# Side-chain replacements in a minibinder against UPF0235 protein SLG_03290

The target was the UPF0235 protein SLG_03290 from Alphaproteobacteria. Its site consisted mainly of β-strands and neighbouring loops, and was rich in arginine.

Target sequence: MPVRRDGADLMLAVRLTPRAARERIGSTFADAHGQRWLQVSVTAPPDKGRANAALIALLARRLRLPQSSILLETGDTNRLKRLRLTGADPGAEESLRDIAGQERSTA

The starting design was a helical minibinder of 85 residues: SDREFKEAKEDLEILRFGLKKLIKKHGSKKAKKLLKKVEKLIKLIEKKEIGYSKMMNLYFNAIEERDDIMIEHGGKEYEKEYKKQ

Helix 1 of the binder faced target A21, R22 and R24, while helix 3 crossed the strands around target R15, T17 and Q39 and reached the loops carrying R19, P46 and R79. Each round modified the best design so far, termed the current lead. All structures and outcomes were computational predictions, assessed at the interface rather than measured.

## Round 1: D11Y

Binder D11, in helix 1, lay against target A21 and R22 and formed salt bridges with R22 and R24. With tyrosine there, predicted affinity fell far below that of the starting design. The variant could not be placed reliably on the target, so its contacts were unknown, but removing a negative charge beside these arginines was a plausible cause.

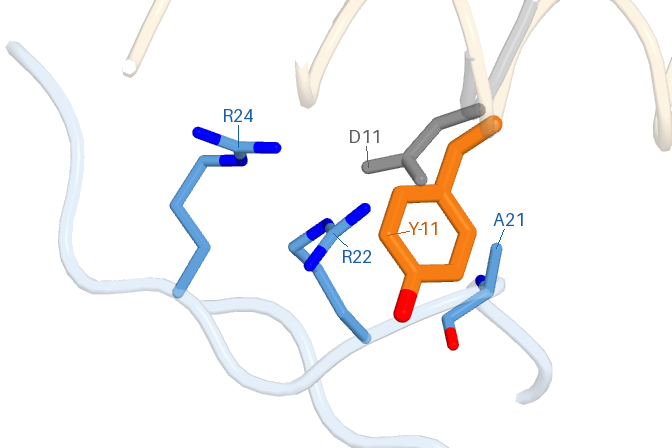
D11Y laid onto the earlier pose near target A21, R22 and R24, with the old side chain gray, the new one orange and target residues blue. The close-ups each come from a single predicted structure, whose polar contacts are dashed; the text goes by what most predictions agree on, which may be fewer bonds.

## Round 2: K83N

K83, in the binder's terminal loop, only grazed target T77. The binder bearing K83N was predicted to perform like the current lead and was not kept. N83 had no stable partner, and contacts gained and lost elsewhere made no evident net difference.

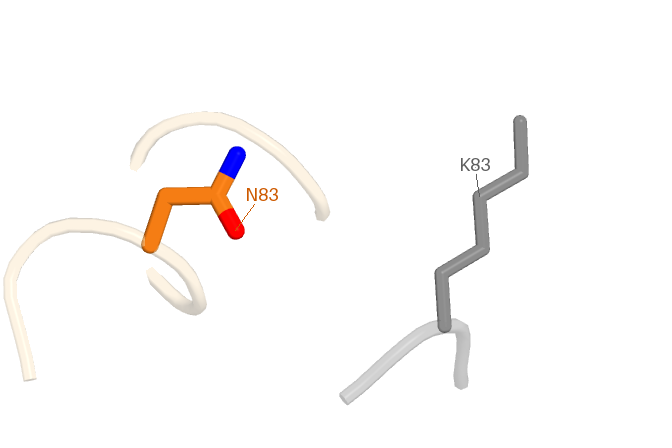
K83N, with the old binder laid onto the new pose and no target residue close enough to draw.

## Round 3: D67N

Binder D67, in helix 3, formed a salt bridge with target R79. Swapping in asparagine gave a far stronger predicted binder, which became the current lead. N67 hydrogen-bonded to the backbone of target P18, and binder E64 gained packing and a hydrogen bond with target T17. An amide can donate a hydrogen bond where a carboxylate cannot, which probably suited this stretch of backbone.

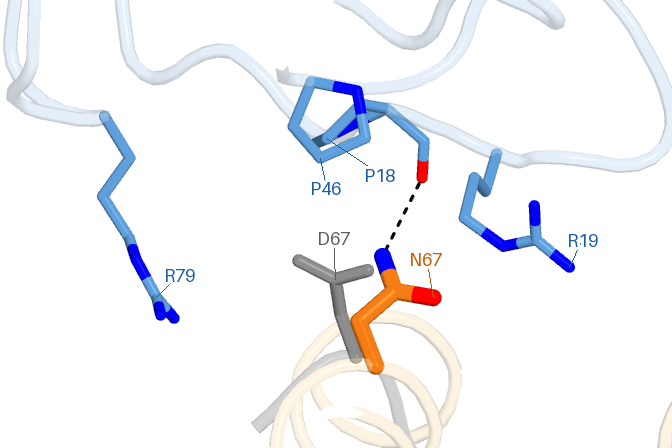
D67N with target P18, R19, P46 and R79.

## Round 4: K48R and G75W

Neither K48, in a binder loop, nor G75, in helix 3, contacted the target consistently. The binder bearing both replacements was modelled to engage it about as tightly as the current lead, and neither was retained. W75 rested against target R19, apparently to little benefit, while R48 stayed unengaged.

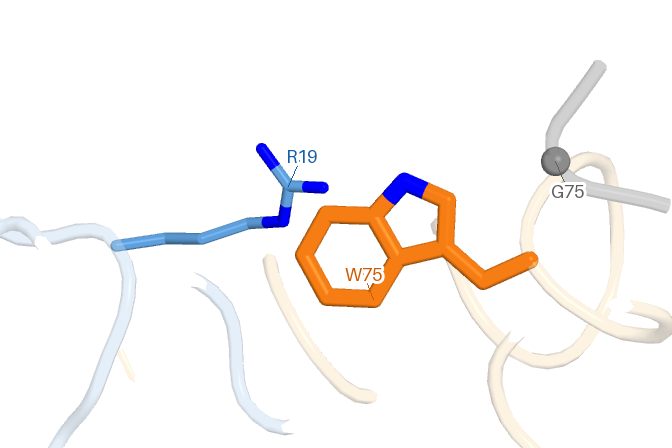
G75W beside target R19.

## Round 5: I71P

Binder I71 lay in helix 3 without a lasting target contact. In the I71P variant, predicted recognition of the target was poorer. P71 made no contact either, although binder E7 gained a salt bridge with target R24. Proline lacks the backbone hydrogen needed for helical bonding and may have disturbed the main binding helix.

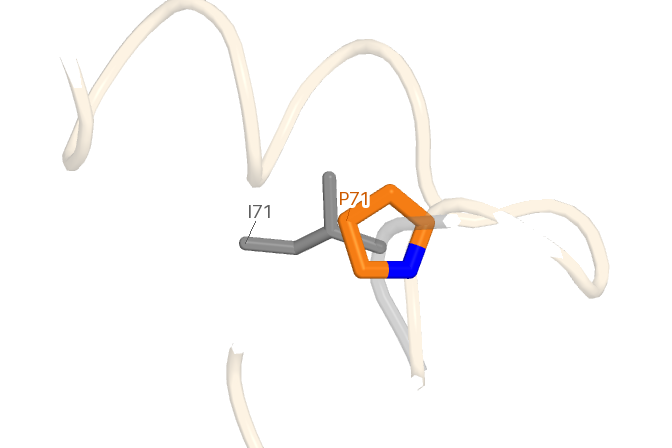
I71P, with no target residue close enough to draw.

## Round 6: R3E and E64L

Binder R3, in helix 1, had no regular partner. E64, in helix 3, formed salt bridges with target R15 and R79, hydrogen-bonded to T17, and lay against T17 and R79. Given both replacements, the binder was expected to bind better, and it became the current lead.

L64 nestled against target R15, T17 and R79, while E3 stayed free. Binder E7 gained a salt bridge and Y59 a hydrogen bond with target R24, and binder Y52 left target R104. Leucine may have suited the nonpolar portions of arginine and threonine, and R3E may have complemented the site's positive charge, but their contributions were not separated.

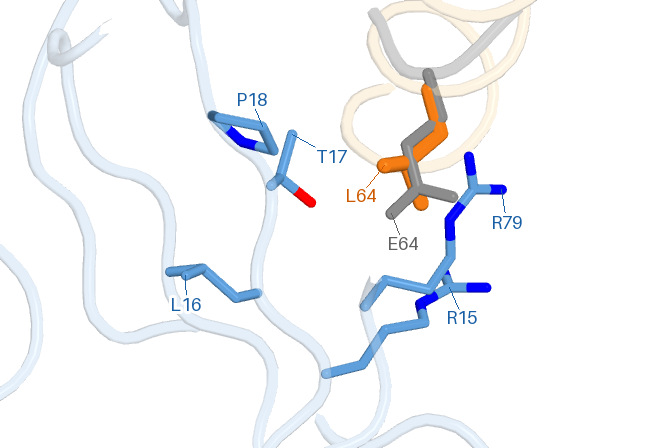
E64L with target R15, L16, T17, P18 and R79.

## Round 7: M70Y

Binder M70, in helix 3, leaned on target R19. With tyrosine, predicted affinity showed no clear departure from the current lead, so methionine stayed. Y70 lost that contact, while binder Y78 settled against target P46. The methionine contact was presumably either minor or compensated.

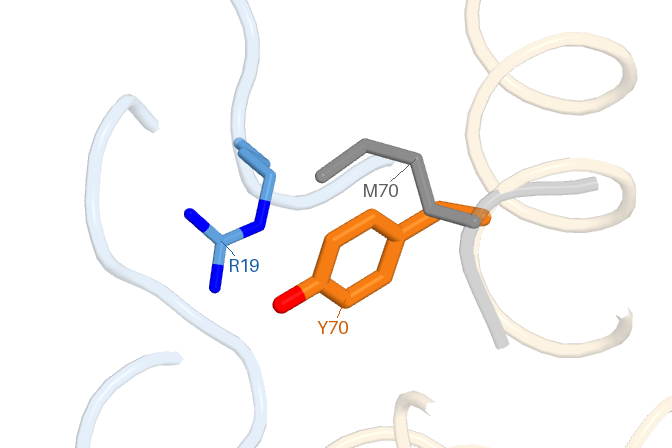
M70Y beside target R19.

## Round 8: M56F

Binder M56, in helix 3, lay against target R24. The binder bearing M56F outperformed the current lead in the predictions and succeeded it. F56 touched target S27 as well as R24, which exchanged its bonds with binder D11 and Y59 for a salt bridge with binder E4. The flat ring probably offered the arginine a broader packing surface.

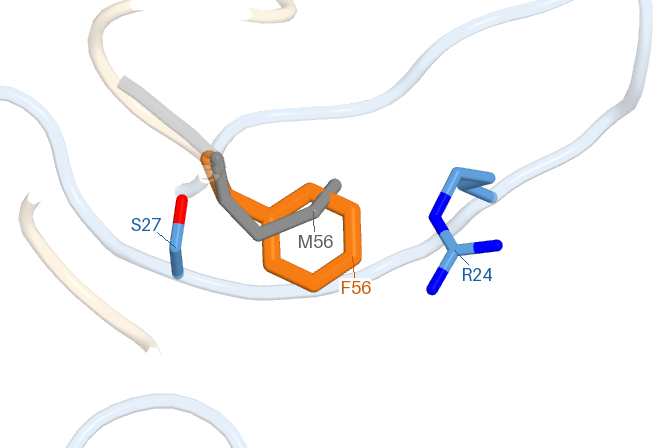
M56F with target R24 and S27.

## Round 9: Y82M

Binder Y82, at the end of helix 3, now rested on target P46. Swapping in methionine left an about equally good predicted binder, and the lead stood. M82 held no steady contact, suggesting that this packing was dispensable.

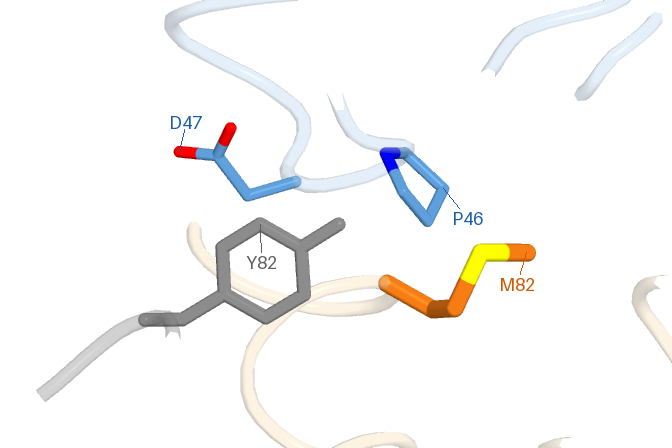
Y82M near target P46 and D47, with the old binder laid onto the new pose.

## Round 10: K48R and L64A

Binder K48 lay in its loop without a target partner, whereas L64 fitted against target R15, T17 and R79. The doubly replaced binder was predicted to engage the target far less tightly than the current lead. A64 scarcely reached those residues, R48 remained free, and binder F60 lost contact with target T17. Since K48R had been tolerated alongside G75W, lost bulk at position 64 was the likelier cause, though it was not tested alone.

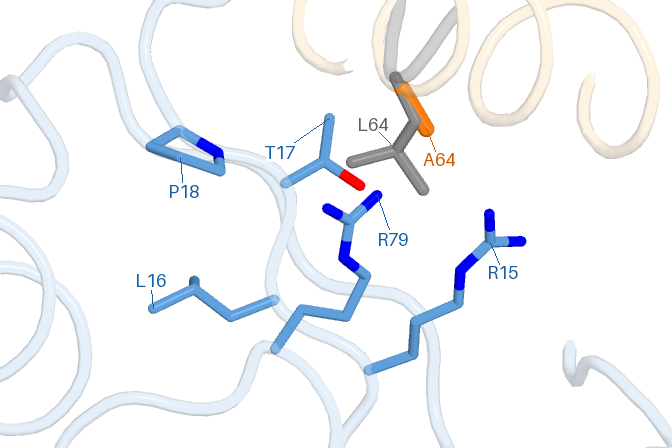
L64A with target R15, L16, T17, P18 and R79.

## Round 11: N57T and H73F

In the binder's helix 3, N57 hydrogen-bonded to target Q39, and H73 had no persistent contact. In the variant with both replacements, computed recognition was poorer. T57 merely brushed target T28 and Q39, and F73 found no partner. The missing hydrogen bond may have been responsible, although H73F could not be excluded.

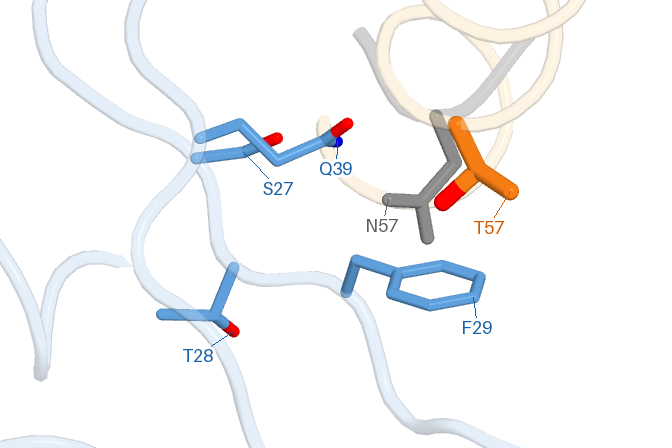
N57T with target S27, T28, F29 and Q39.

## Round 12: E7P and D68Q

Binder E7, in helix 1, touched target R22 and formed a salt bridge with R24; binder D68, in helix 3, paired with target R79. Given both replacements, the binder was expected to bind far worse. No dependable bound arrangement emerged. Helix distortion by proline and the loss of either negative charge were all possible causes.

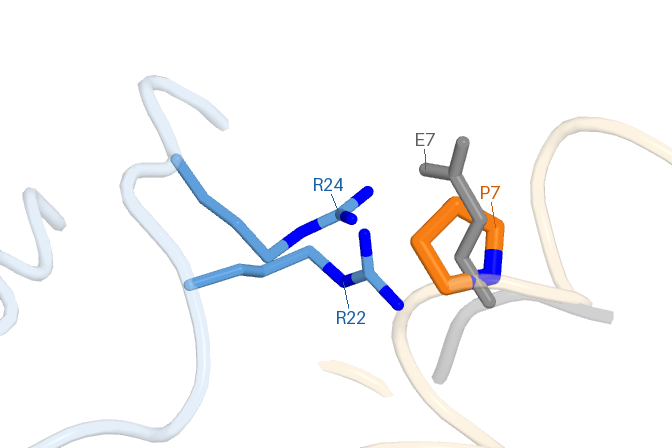
E7P laid onto the earlier pose near target R22 and R24.

## Round 13: F60W

Binder F60, in helix 3, sat among target T17, R24, Q39 and S41. With tryptophan, predicted affinity declined steeply from that of the current lead. W60 kept those neighbours and added target V40, but binder N57 lost its hydrogen bond to target Q39, and target R24 switched from binder E4 to D11. The larger ring may have displaced the surrounding interface.

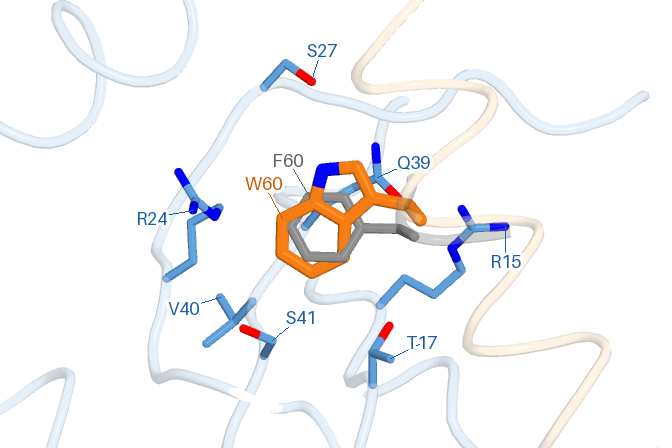
F60W with target T17, R24, Q39, V40 and S41 among the residues drawn.

## Round 14: Y78T

Binder Y78, late in helix 3, lay against target P46. The binder bearing Y78T was predicted to perform like the current lead and was set aside. Neither T78 nor binder Y82 maintained contact with P46, again suggesting that this loop contact contributed little.

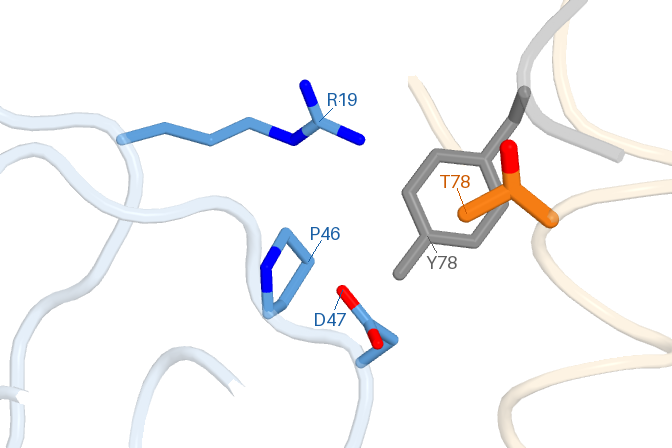
Y78T with target R19, P46 and D47.

## Round 15: E49H

E49 occupied a binder loop with no sustained target contact. Swapping in histidine left predicted binding essentially unchanged, and glutamate was kept. H49 was likewise unengaged, as expected of a position outside the interface.

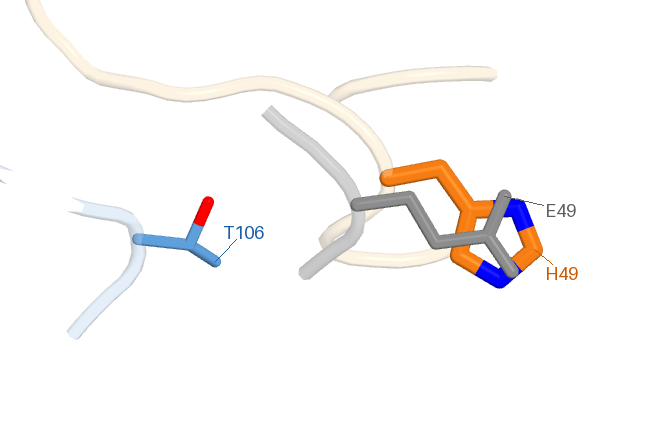
E49H with target T106.

## Round 16: I50Y and F60T

Binder I50 was a loop residue without a stable partner, while F60 contacted target T17, R24, Q39 and S41. The binder bearing both replacements was modelled to engage the target much less tightly than the current lead. Y50 stayed free, and T60 hydrogen-bonded to target R15 and Q39. These bonds probably could not replace the ring's packing, although I50Y may also have contributed.

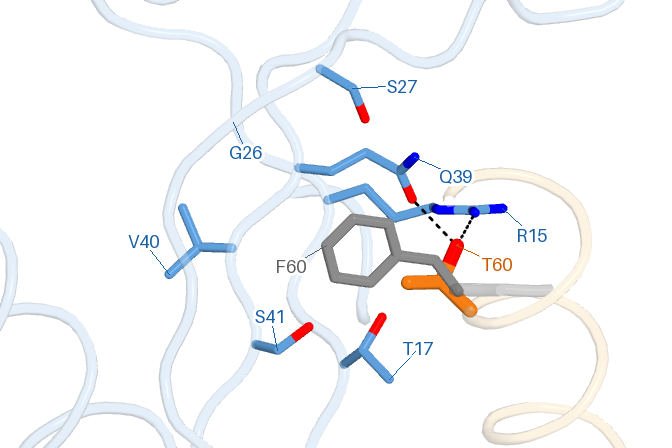
F60T with target R15, T17, Q39 and S41 among the residues drawn.

## Round 17: E7Y

Binder E7 lay along target R22 and paired its charge with R24. In the E7Y variant, predicted recognition was far poorer. Y7 still touched R22 but could not form the salt bridge, and renewed pairing of binder D11 with target R24 did not rescue it. The charge at position 7 therefore appeared important.

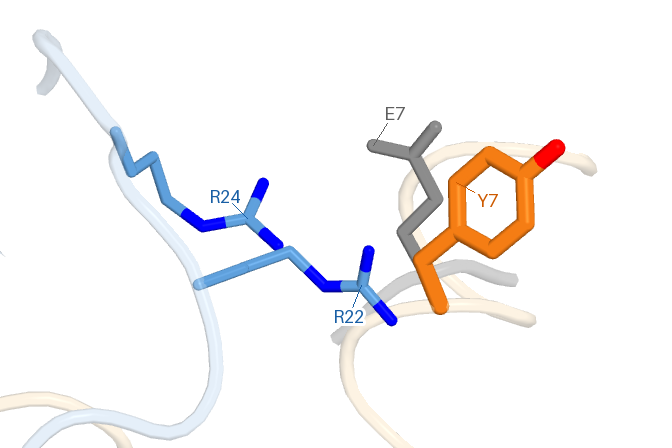
E7Y with target R22 and R24.

## Round 18: S53R

Binder S53, early in helix 3, made only glancing contact with target E103. Given arginine, the binder was expected to bind much as before, so serine stayed. R53 lay against E103 but also approached the positive charge of target R36, and these effects may have cancelled.

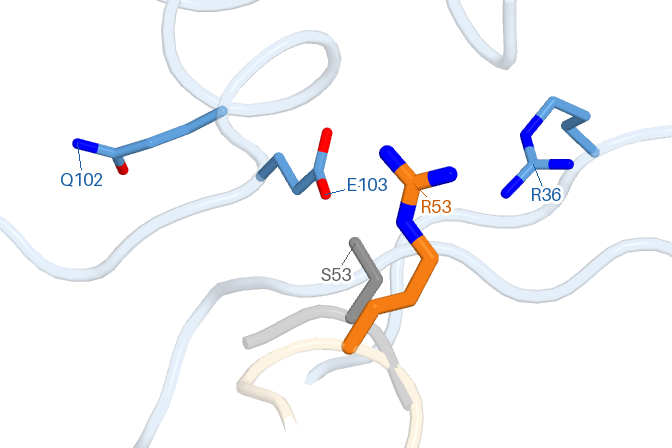
S53R with target R36, Q102 and E103.

## Round 19: F60L and M70E

In helix 3, binder F60 covered target T17, R24, Q39 and S41, and binder M70 touched target R19. With both replaced, predicted affinity dropped far below that of the current lead. L60 reached only T17 and Q39. E70 formed a salt bridge with R19, but binder R66 came close to that same positive charge, and binder E4 and E10 lost their bridges to target R24 and R22, respectively. Reduced packing at position 60 was a plausible cause, though it was not isolated from M70E.

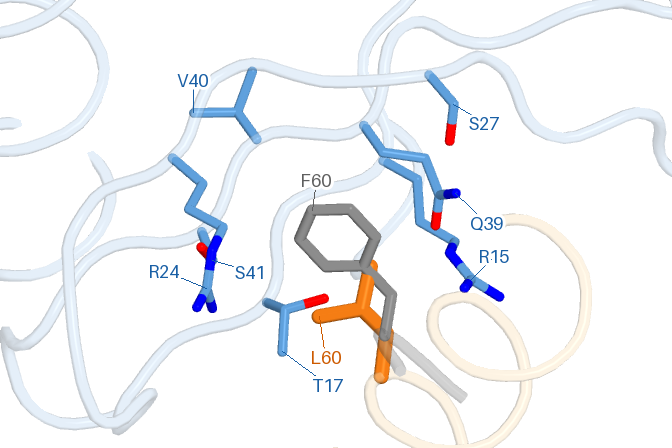
F60L with target T17, R24, Q39 and S41 among the residues drawn.

## The final design: R3E, M56F, E64L and D67N

The best design was the lead established in round 8, which combined the replacements from rounds 3, 6 and 8. It was predicted to bind far better than the starting design, and its interface was modelled with confidence.

Final sequence: SDEEFKEAKEDLEILRFGLKKLIKKHGSKKAKKLLKKVEKLIKLIEKKEIGYSKMFNLYFNAILERNDIMIEHGGKEYEKEYKKQ

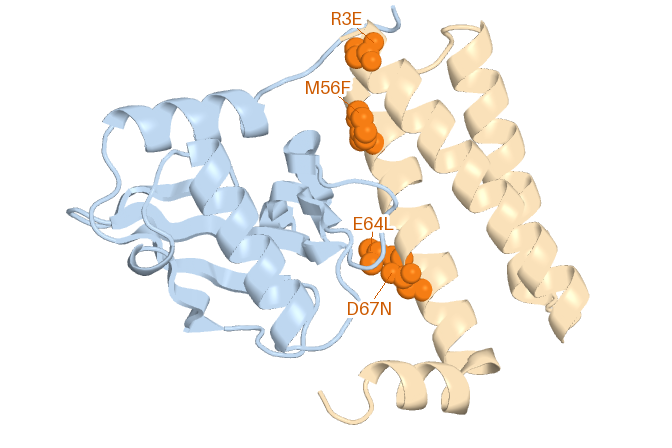
The final complex, with the target pale blue, the binder pale orange and side chains differing from the start as orange spheres.

## What the predictions favored

The predictions favored a nonpolar centre on the binder's helix 3: phenylalanine at 56 against target R24 and S27, phenylalanine at 60 over target T17, R24, Q39 and S41, and leucine at 64 against target R15, T17 and R79. Fit at position 60 seemed especially strict, since every variant with a larger or smaller residue there fared far worse, although only tryptophan was tried alone.

Around this centre, they favored asparagine at 67 for the backbone of target P18, and probably at 57 for target Q39. On helix 1, they favored acidic residues at 7 and 11 facing target R22 and R24. Binder E4, E10 and D68 supplied further salt bridges that were not individually tested. The site's arginines thus did not call for acid everywhere, as the lead improved while giving up charges at 64 and 67.

The predictions argued against proline in the binding helices, tyrosine in place of the acids at 7 and 11, and smaller side chains in the centre. Replacements in the binder's loops, at position 53 or toward the far end of helix 3 offered no predicted gain.